# A nanobody against an acidic face of a DUF4265 protein

The site on this DUF4265 domain-containing protein from Pseudomonadota mixes aromatic and aliphatic side chains with many carboxylates, spread over a helix, a strand and a long loop. The chemical problem is to cover the greasy parts without stripping water from acids and backbone groups that then have no partner.

Target sequence: MVDEGSVEHIRVYAGKNSKGAVFESLPARKLAEHTYELLSSPGLALNLARGDVVSLENSQTHAEVLRRGGNFCIHIYSSHISPDRLARLEADVANHLNGTLDGVYKGNLTLAIPAKTGMDNIALFFDAFREETGLQWYYANVYKNIDDIEDETLLYWWLGDGANSTTN

Starting nanobody: QVQLQESGGGLVQPGGSLRLSCAASGFTFSILLMYWVRQAPEKGLEWVSTIYISGEIKVYKDSVKGRFTVSRDNAKNTLYLQMNSLKPEDAAQYYCARYNLRGGEIEYRGQGTQVTVSS

All the structures and binding outcomes here come from computation, and none has been measured. Residues are numbered sequentially along each chain, not by an antibody scheme.

In the starting model, the binder's CDR2 lies against the target helix around Asp120, and CDR1 meets the far end of the target loop around Leu154. CDR3 reaches from the target strand at Trp137 into the acidic middle of that loop. Each step mutates the binder, starting from the best design so far.

## The strand and its flanking patches

Step 1 is Thr28Val + Tyr99Val + Leu101Val, and the predicted effect is negative. In CDR1, Thr28 rests against target Leu154 and hydrogen-bonds to Tyr156. In CDR3, Tyr99 lies against target Trp137 and bonds to its backbone, while binder Leu101 fits among target Tyr139, Val142 and Tyr143. The valines remove hydroxyls and shorten the CDR3 side chains. The variant cannot be placed reliably, and the blame cannot be divided.

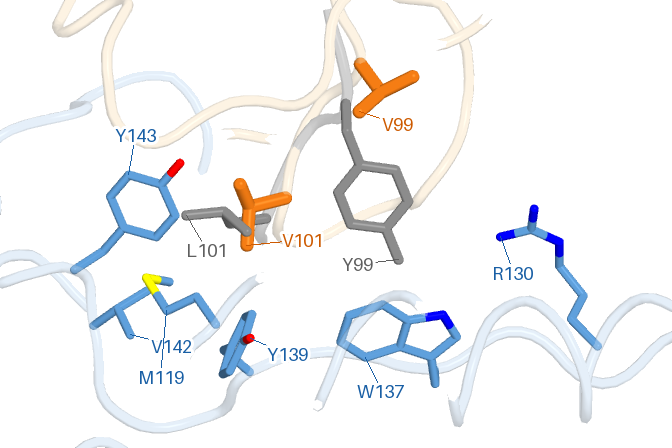
Leu101Val and Tyr99Val near target Trp137, Tyr139, Val142 and Tyr143, with old side chains gray, new ones orange and target residues blue. Only one of the repeated predictions is pictured each time, with dashes for its possible hydrogen bonds; some don't hold up in repeat predictions, and the text doesn't count them.

Step 2, Tyr99Ile alone, is computed to be unfavorable. Isoleucine offers neither a ring for target Trp137 nor a hydroxyl for its backbone, and no dependable binding geometry emerges. A branched hydrocarbon seems a poor match for the polar edge of this strand.

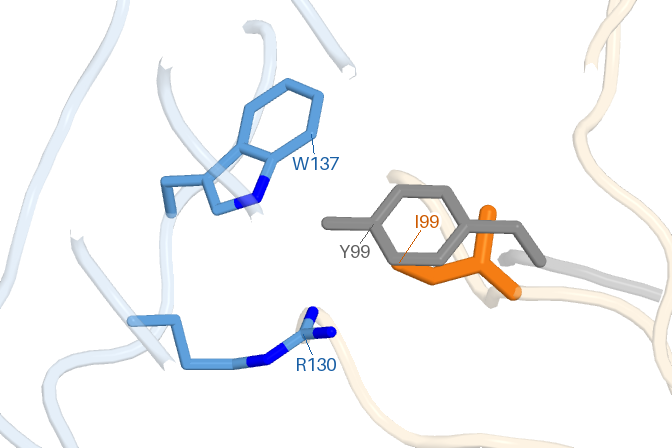
Tyr99Ile beside target Arg130 and Trp137.

Step 3, Ile31Leu + Tyr52Leu + Gly103Pro, is predicted to be strongly deleterious. Tyr52 in CDR2 covers Asp120, Ala123 and Leu124 of the target helix and hydrogen-bonds to Asp127. Ile31 in CDR1 contacts target Leu154 and Leu159, and Gly103 in CDR3 grazes target Tyr138. Losing the flat ring, moving an aliphatic branch or stiffening CDR3 could each explain why the variant finds no clear orientation.

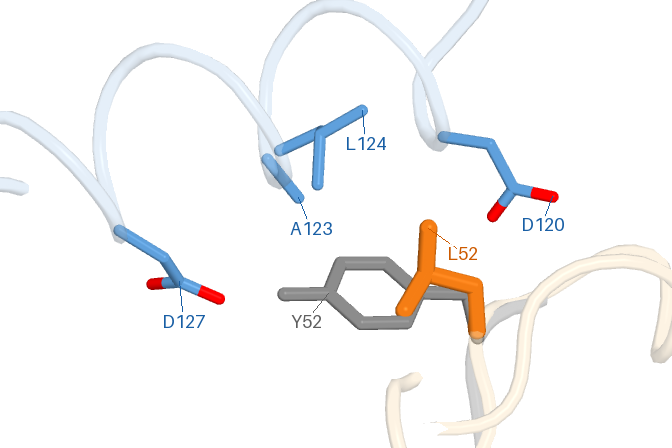
Tyr52Leu, with the variant laid onto the earlier pose, near target Asp120, Ala123, Leu124 and Asp127.

## CDR3 along the strand and acidic loop

For step 4, Arg102Leu + Gly104Leu, the predicted effect is negative. Binder Arg102 runs along target Tyr143 and Ile149 and hydrogen-bonds to the backbone of Asn145, Ile149 and Asp151. Leucine can imitate its hydrocarbon stem but not its donors. The other leucine adds bulk where binder Gly104 skims target Arg130 and the strand. With the complex poorly defined, either could be responsible.

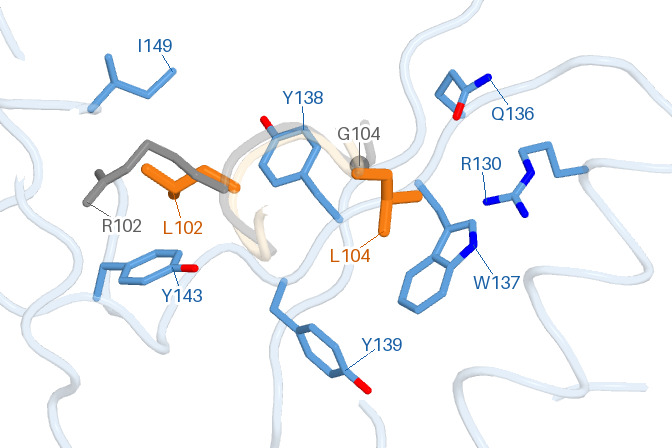
Arg102Leu and Gly104Leu among target Arg130, Gln136, Tyr138, Tyr143 and Ile149.

Step 5, Tyr99Glu + Gly104Ser, is computed to be favorable and becomes the best design so far. Binder Glu99 gives up the tyrosine's hydrogen bond and only brushes target Trp137, and binder Ser104 has no consistent partner. Meanwhile, binder Leu101 gains a main-chain hydrogen bond to the backbone of target Tyr139. CDR3 may be settling better as a whole, since the mutated residues' own contacts do not explain the gain.

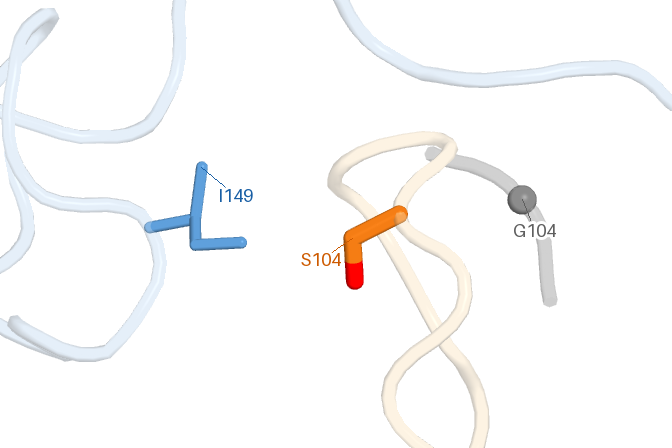
Gly104Ser, with the old binder laid onto the new pose and target Ile149 drawn.

Step 6 makes Arg98His, with a strongly negative predicted effect. Arg98, at the base of CDR3, forms a salt bridge with target Glu152. Histidine is shorter and mostly uncharged at neutral pH, so it probably lacks both the reach and the charge for that pairing, and the binder's placement becomes uncertain.

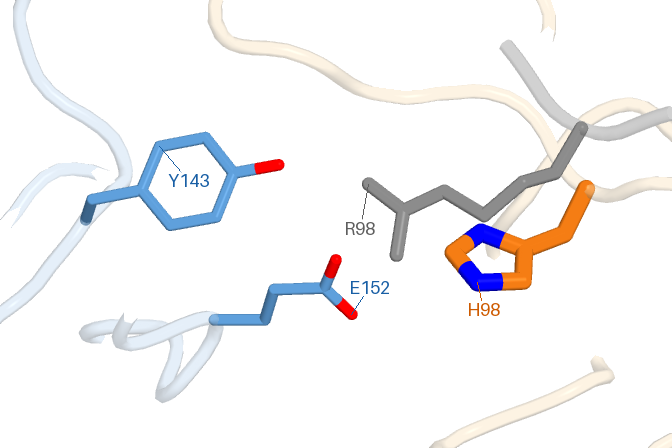
Arg98His near target Tyr143 and Glu152.

## From the helix across to the loop

Step 7, Tyr52Pro, is computed to be highly unfavorable. Proline cannot spread over target Asp120, Ala123 and Leu124 as the aromatic ring does, or bond to Asp127. It may also distort CDR2 just where binder Ile53 and Ser54 hydrogen-bond to target Asp120, though there is no trustworthy pose to confirm this.

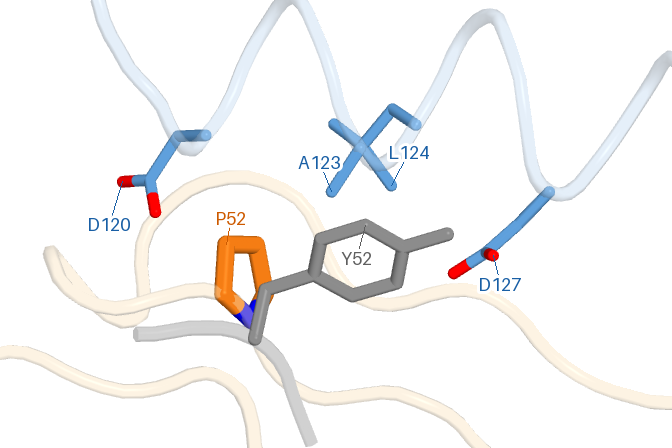
Tyr52Pro facing target Asp120, Ala123, Leu124 and Asp127.

In step 8, Arg102Tyr + Ser104Tyr is predicted to be strongly deleterious. A neutral phenol at binder position 102 cannot reproduce the guanidinium's spread of hydrogen bonds to the target loop's backbone. At 104, a large ring replaces a serine that had no stable contact. Lost donors and crowding are both plausible reasons why the model fails to settle.

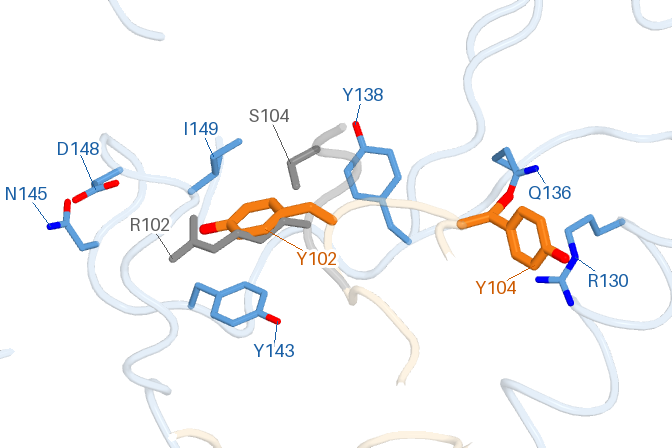
Arg102Tyr and Ser104Tyr among target Arg130, Tyr138, Tyr143, Asn145 and Ile149.

Step 9 combines Thr28Ile + Ile31Leu + Tyr52Leu, and the predicted effect is strongly negative. The binder loses the hydroxyl that bonds to target Tyr156, changes shape against Leu154 and Leu159, and gives up its ring on the helix. No convincing complex results. Step 3 shares Ile31Leu + Tyr52Leu, which casts suspicion on that pair without separating its members.

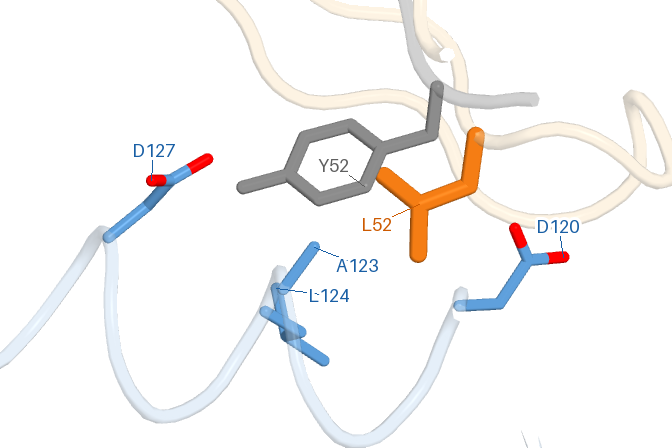
Tyr52Leu beside target Asp120, Ala123, Leu124 and Asp127.

Step 10, Ile31Thr, is computed to be very unfavorable. Threonine keeps the beta branch but is smaller and brings a hydroxyl toward target Leu154 and Leu159, whose side chains cannot bond to it. This change alone leaves the pose unresolved, suggesting that CDR1 needs a substantial nonpolar contact here.

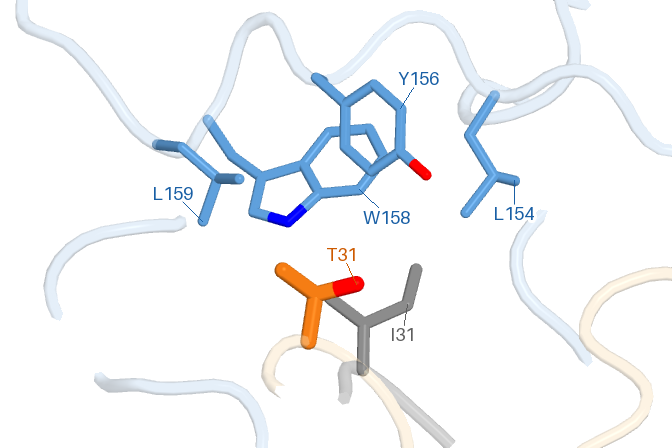
Ile31Thr near target Leu154, Tyr156, Trp158 and Leu159.

The predicted effect of step 11, Ile53Leu + Leu101Tyr, is strongly negative. Ile53 in CDR2 leans on target Met119 and bonds through its backbone to Asp120. Binder Leu101 sits among target Tyr139, Val142 and Tyr143, where a rigid ring may not fit without breaking the main-chain bond to Tyr139. The variant has no reliable pose, and the altered branching at 53 may also contribute.

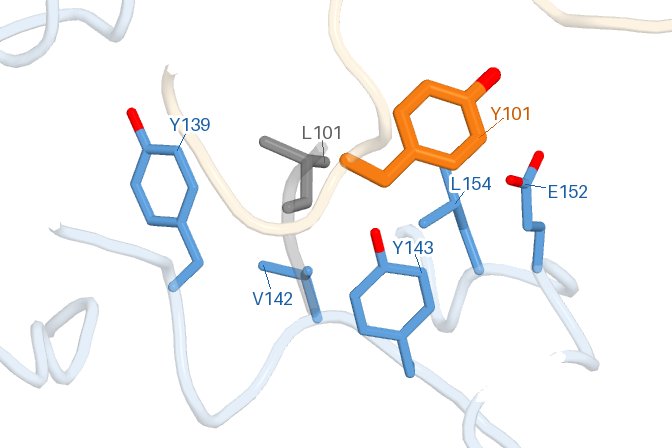
Leu101Tyr among target Tyr139, Val142, Tyr143, Glu152 and Leu154.

Step 12, Thr28Val + Asn100Pro + Arg102Gln, is predicted to be highly deleterious. Valine cannot keep the hydrogen bond to target Tyr156. Binder Asn100 makes only glancing contact with target Tyr138, but proline there restricts the CDR3 backbone. Glutamine still has a donor for the target loop, though with less reach than arginine and no charge. Any of these might account for the ill-defined complex.

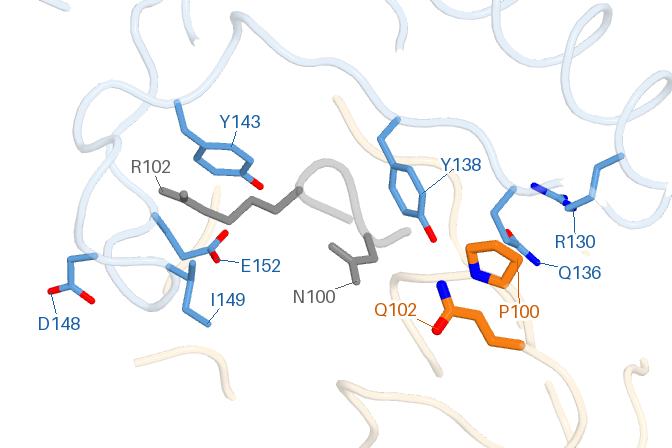
Arg102Gln and Asn100Pro, with the variant laid onto the earlier pose, near target Tyr138, Tyr143, Asp148 and Ile149.

Step 13 is Gly26Tyr + Tyr52Asn, computed to be strongly unfavorable. Gly26 in CDR1 lies at the rim, just reaching target Glu152, and tyrosine adds considerable bulk there. Asparagine at binder position 52 is polar but offers little surface to target Ala123 and Leu124. The uncertain docking matches the other variants that lack this ring, although position 26 cannot be cleared.

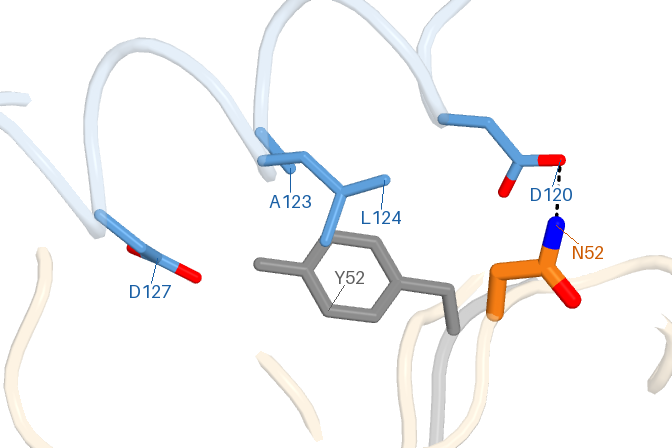
Tyr52Asn opposite target Asp120, Ala123, Leu124 and Asp127.

## The CDR3 tip and its surroundings

Step 14, Ser104Gly, is predicted to be beneficial and is carried forward. The restored glycine lightly contacts target Gln136, while binder Thr28 loses its hydrogen bond to target Tyr156. These contacts hardly explain the gain; perhaps glycine's backbone freedom suits the CDR3 turn. The best design so far now differs from the start only by Tyr99Glu, so that mutation is computed to be favorable on its own.

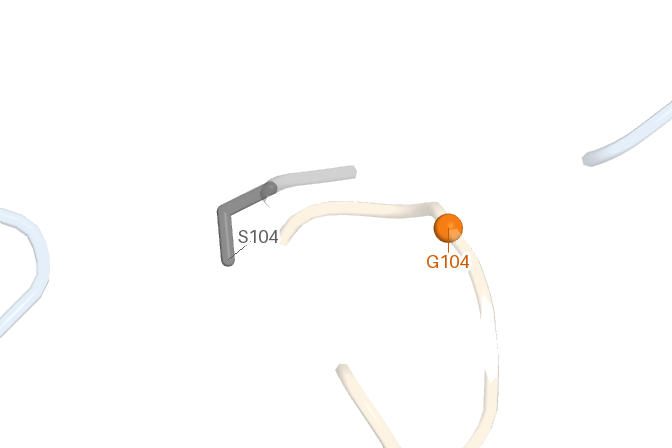
Ser104Gly, with the old binder laid onto the new pose and no target residue close enough to draw.

Step 15 is Gly26Thr + Tyr52Phe + Leu101Lys, and its predicted effect is positive, so all three mutations join the best design so far. Binder Thr26 stays marginal, next to target Glu152. Binder Phe52 still covers target Asp120, Ala123 and Leu124 without the bond to Asp127, suggesting that the ring matters more than the hydroxyl. Binder Lys101 leaves target Tyr139 and Val142, lies along Tyr143 and Ile146, and hydrogen-bonds to the backbone of Asn145, Ile146, Asp148 and Asp151. An ammonium group is a natural partner for the carbonyls of an acidic loop.

The pose shifts as well. Binder Arg102 moves off target Tyr143 and Ile149 to lie against and bond with Tyr138, and binder Glu99 gains a salt bridge to target Arg130. Binder Ile53 loses its packing against target Asp120. Lysine appears to take over the arginine's former job, but no variant isolates its share of the gain.

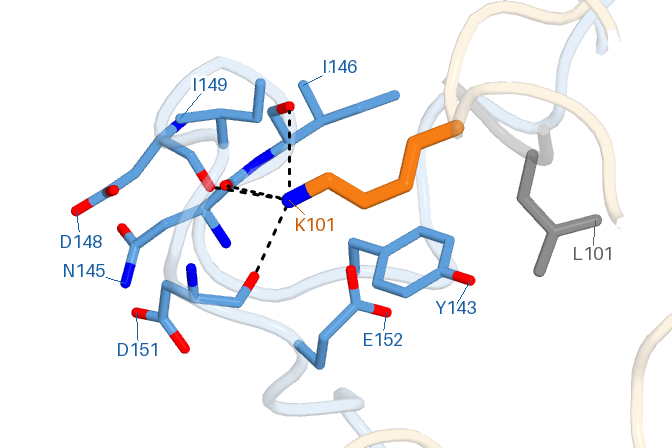
Leu101Lys beside target Tyr143, Asn145, Ile146, Asp148 and Asp151.

Step 16, Leu32Phe + Glu56Gln + Lys101Trp, is computed to be unfavorable. Binder Trp101 spreads over target Tyr138, Tyr143, Ile149 and Glu152, but trades the lysine's hydrogen-bond network for a bond to the Ile149 backbone. Phe32 in CDR1 only skims target Tyr143 and Glu152, as Gln56 in CDR2 does target Leu124. As the binder moves, its Phe52 slides from target Asp120 toward Asp127 and Arg130, its Leu33 swaps target Ala123 for Arg130, and its Ile31 leaves target Leu154. Added aromatic surface apparently does not repay these losses.

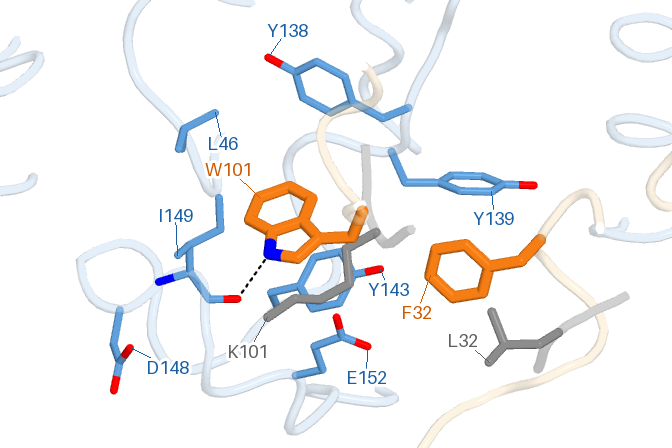
Lys101Trp and Leu32Phe among target Tyr138, Tyr143, Ile149 and Glu152.

For step 17, Ile31Leu + Glu99Asn + Lys101Leu, the predicted effect is strongly negative. Binder Leu31 keeps target Leu154 and Leu159 and adds Tyr156, but binder Asn99 loses the salt bridge to target Arg130. In a shifted pose, binder Leu101 returns to target Tyr139, Val142 and Tyr143, making main-chain bonds and reaching Met119. Binder Arg102 goes back from target Tyr138 to Tyr143 and Ile149, and binder Phe27 leaves target Glu152. Nonpolar contact remains plentiful, so losing the charged arrangement of CDR3 is a plausible cost, although Ile31Leu has never been tested alone.

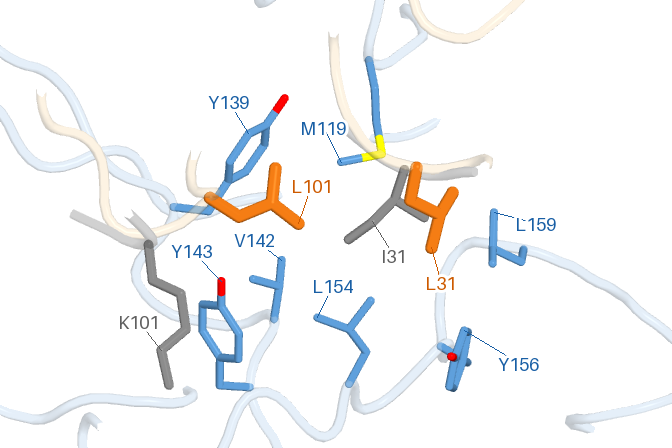
Lys101Leu and Ile31Leu near target Tyr139, Val142, Tyr143, Leu154, Tyr156 and Leu159.

Step 18, Ile53Pro + Lys101Leu + Gly104Ser, is predicted to be strongly deleterious. Proline removes the amide hydrogen with which binder position 53 probably bonds to target Asp120. Leucine removes the ammonium group from the acidic loop, and serine replaces a glycine whose backbone now bonds to target Gln136. No secure pose remains from which to weigh these changes.

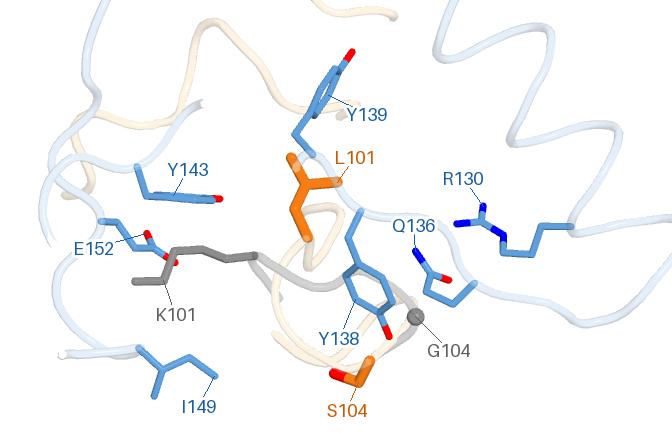
Lys101Leu and Gly104Ser among target Arg130, Gln136, Tyr138, Tyr139 and Tyr143.

## The whole interface

The best design overall is that of step 15, carrying Gly26Thr + Tyr52Phe + Tyr99Glu + Leu101Lys. It is computed to be far more favorable than the start, and its interface is predicted with confidence.

Final nanobody: QVQLQESGGGLVQPGGSLRLSCAASTFTFSILLMYWVRQAPEKGLEWVSTIFISGEIKVYKDSVKGRFTVSRDNAKNTLYLQMNSLKPEDAAQYYCARENKRGGEIEYRGQGTQVTVSS

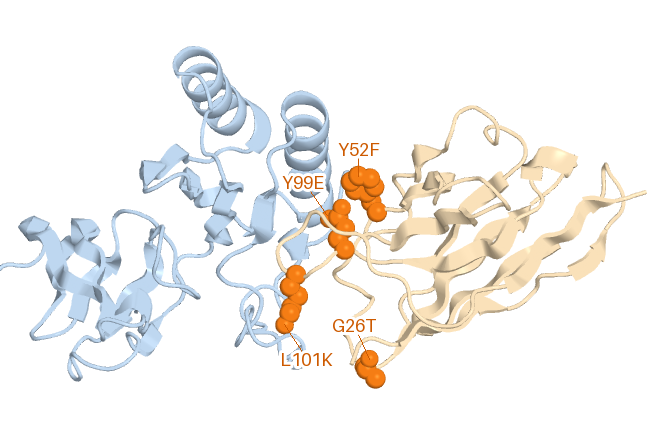
The whole final complex, with the target pale blue, the binder pale orange and side chains that differ from the start as orange spheres.

On the helix, the predictions favor an aromatic ring at binder position 52, with the hydroxyl dispensable. Beside it, the binder's Ile53 backbone and Ser54 hold target Asp120, and its Leu33 meets target Ala123. At the far end of the loop, they favor nonpolar isoleucine at binder position 31, against target Leu154 and Leu159.

In CDR3, they favor charges with specific partners: Arg98 for target Glu152, Glu99 for target Arg130, Lys101 for the acidic loop's backbone, and Arg102, which in the final model contacts target Tyr138 and Ile146 and forms a salt bridge with Asp147. Glycine is preferred at binder position 104. Even on this acidic surface, then, a well-placed carboxylate has a role.

The predictions argue against removing the binder's ring at 52, putting a small polar residue at 31, or exchanging the CDR3 cations for neutral side chains, however much surface those offer. Every variant with a new proline in a binding loop also fares much worse, though only Tyr52Pro shows this in isolation.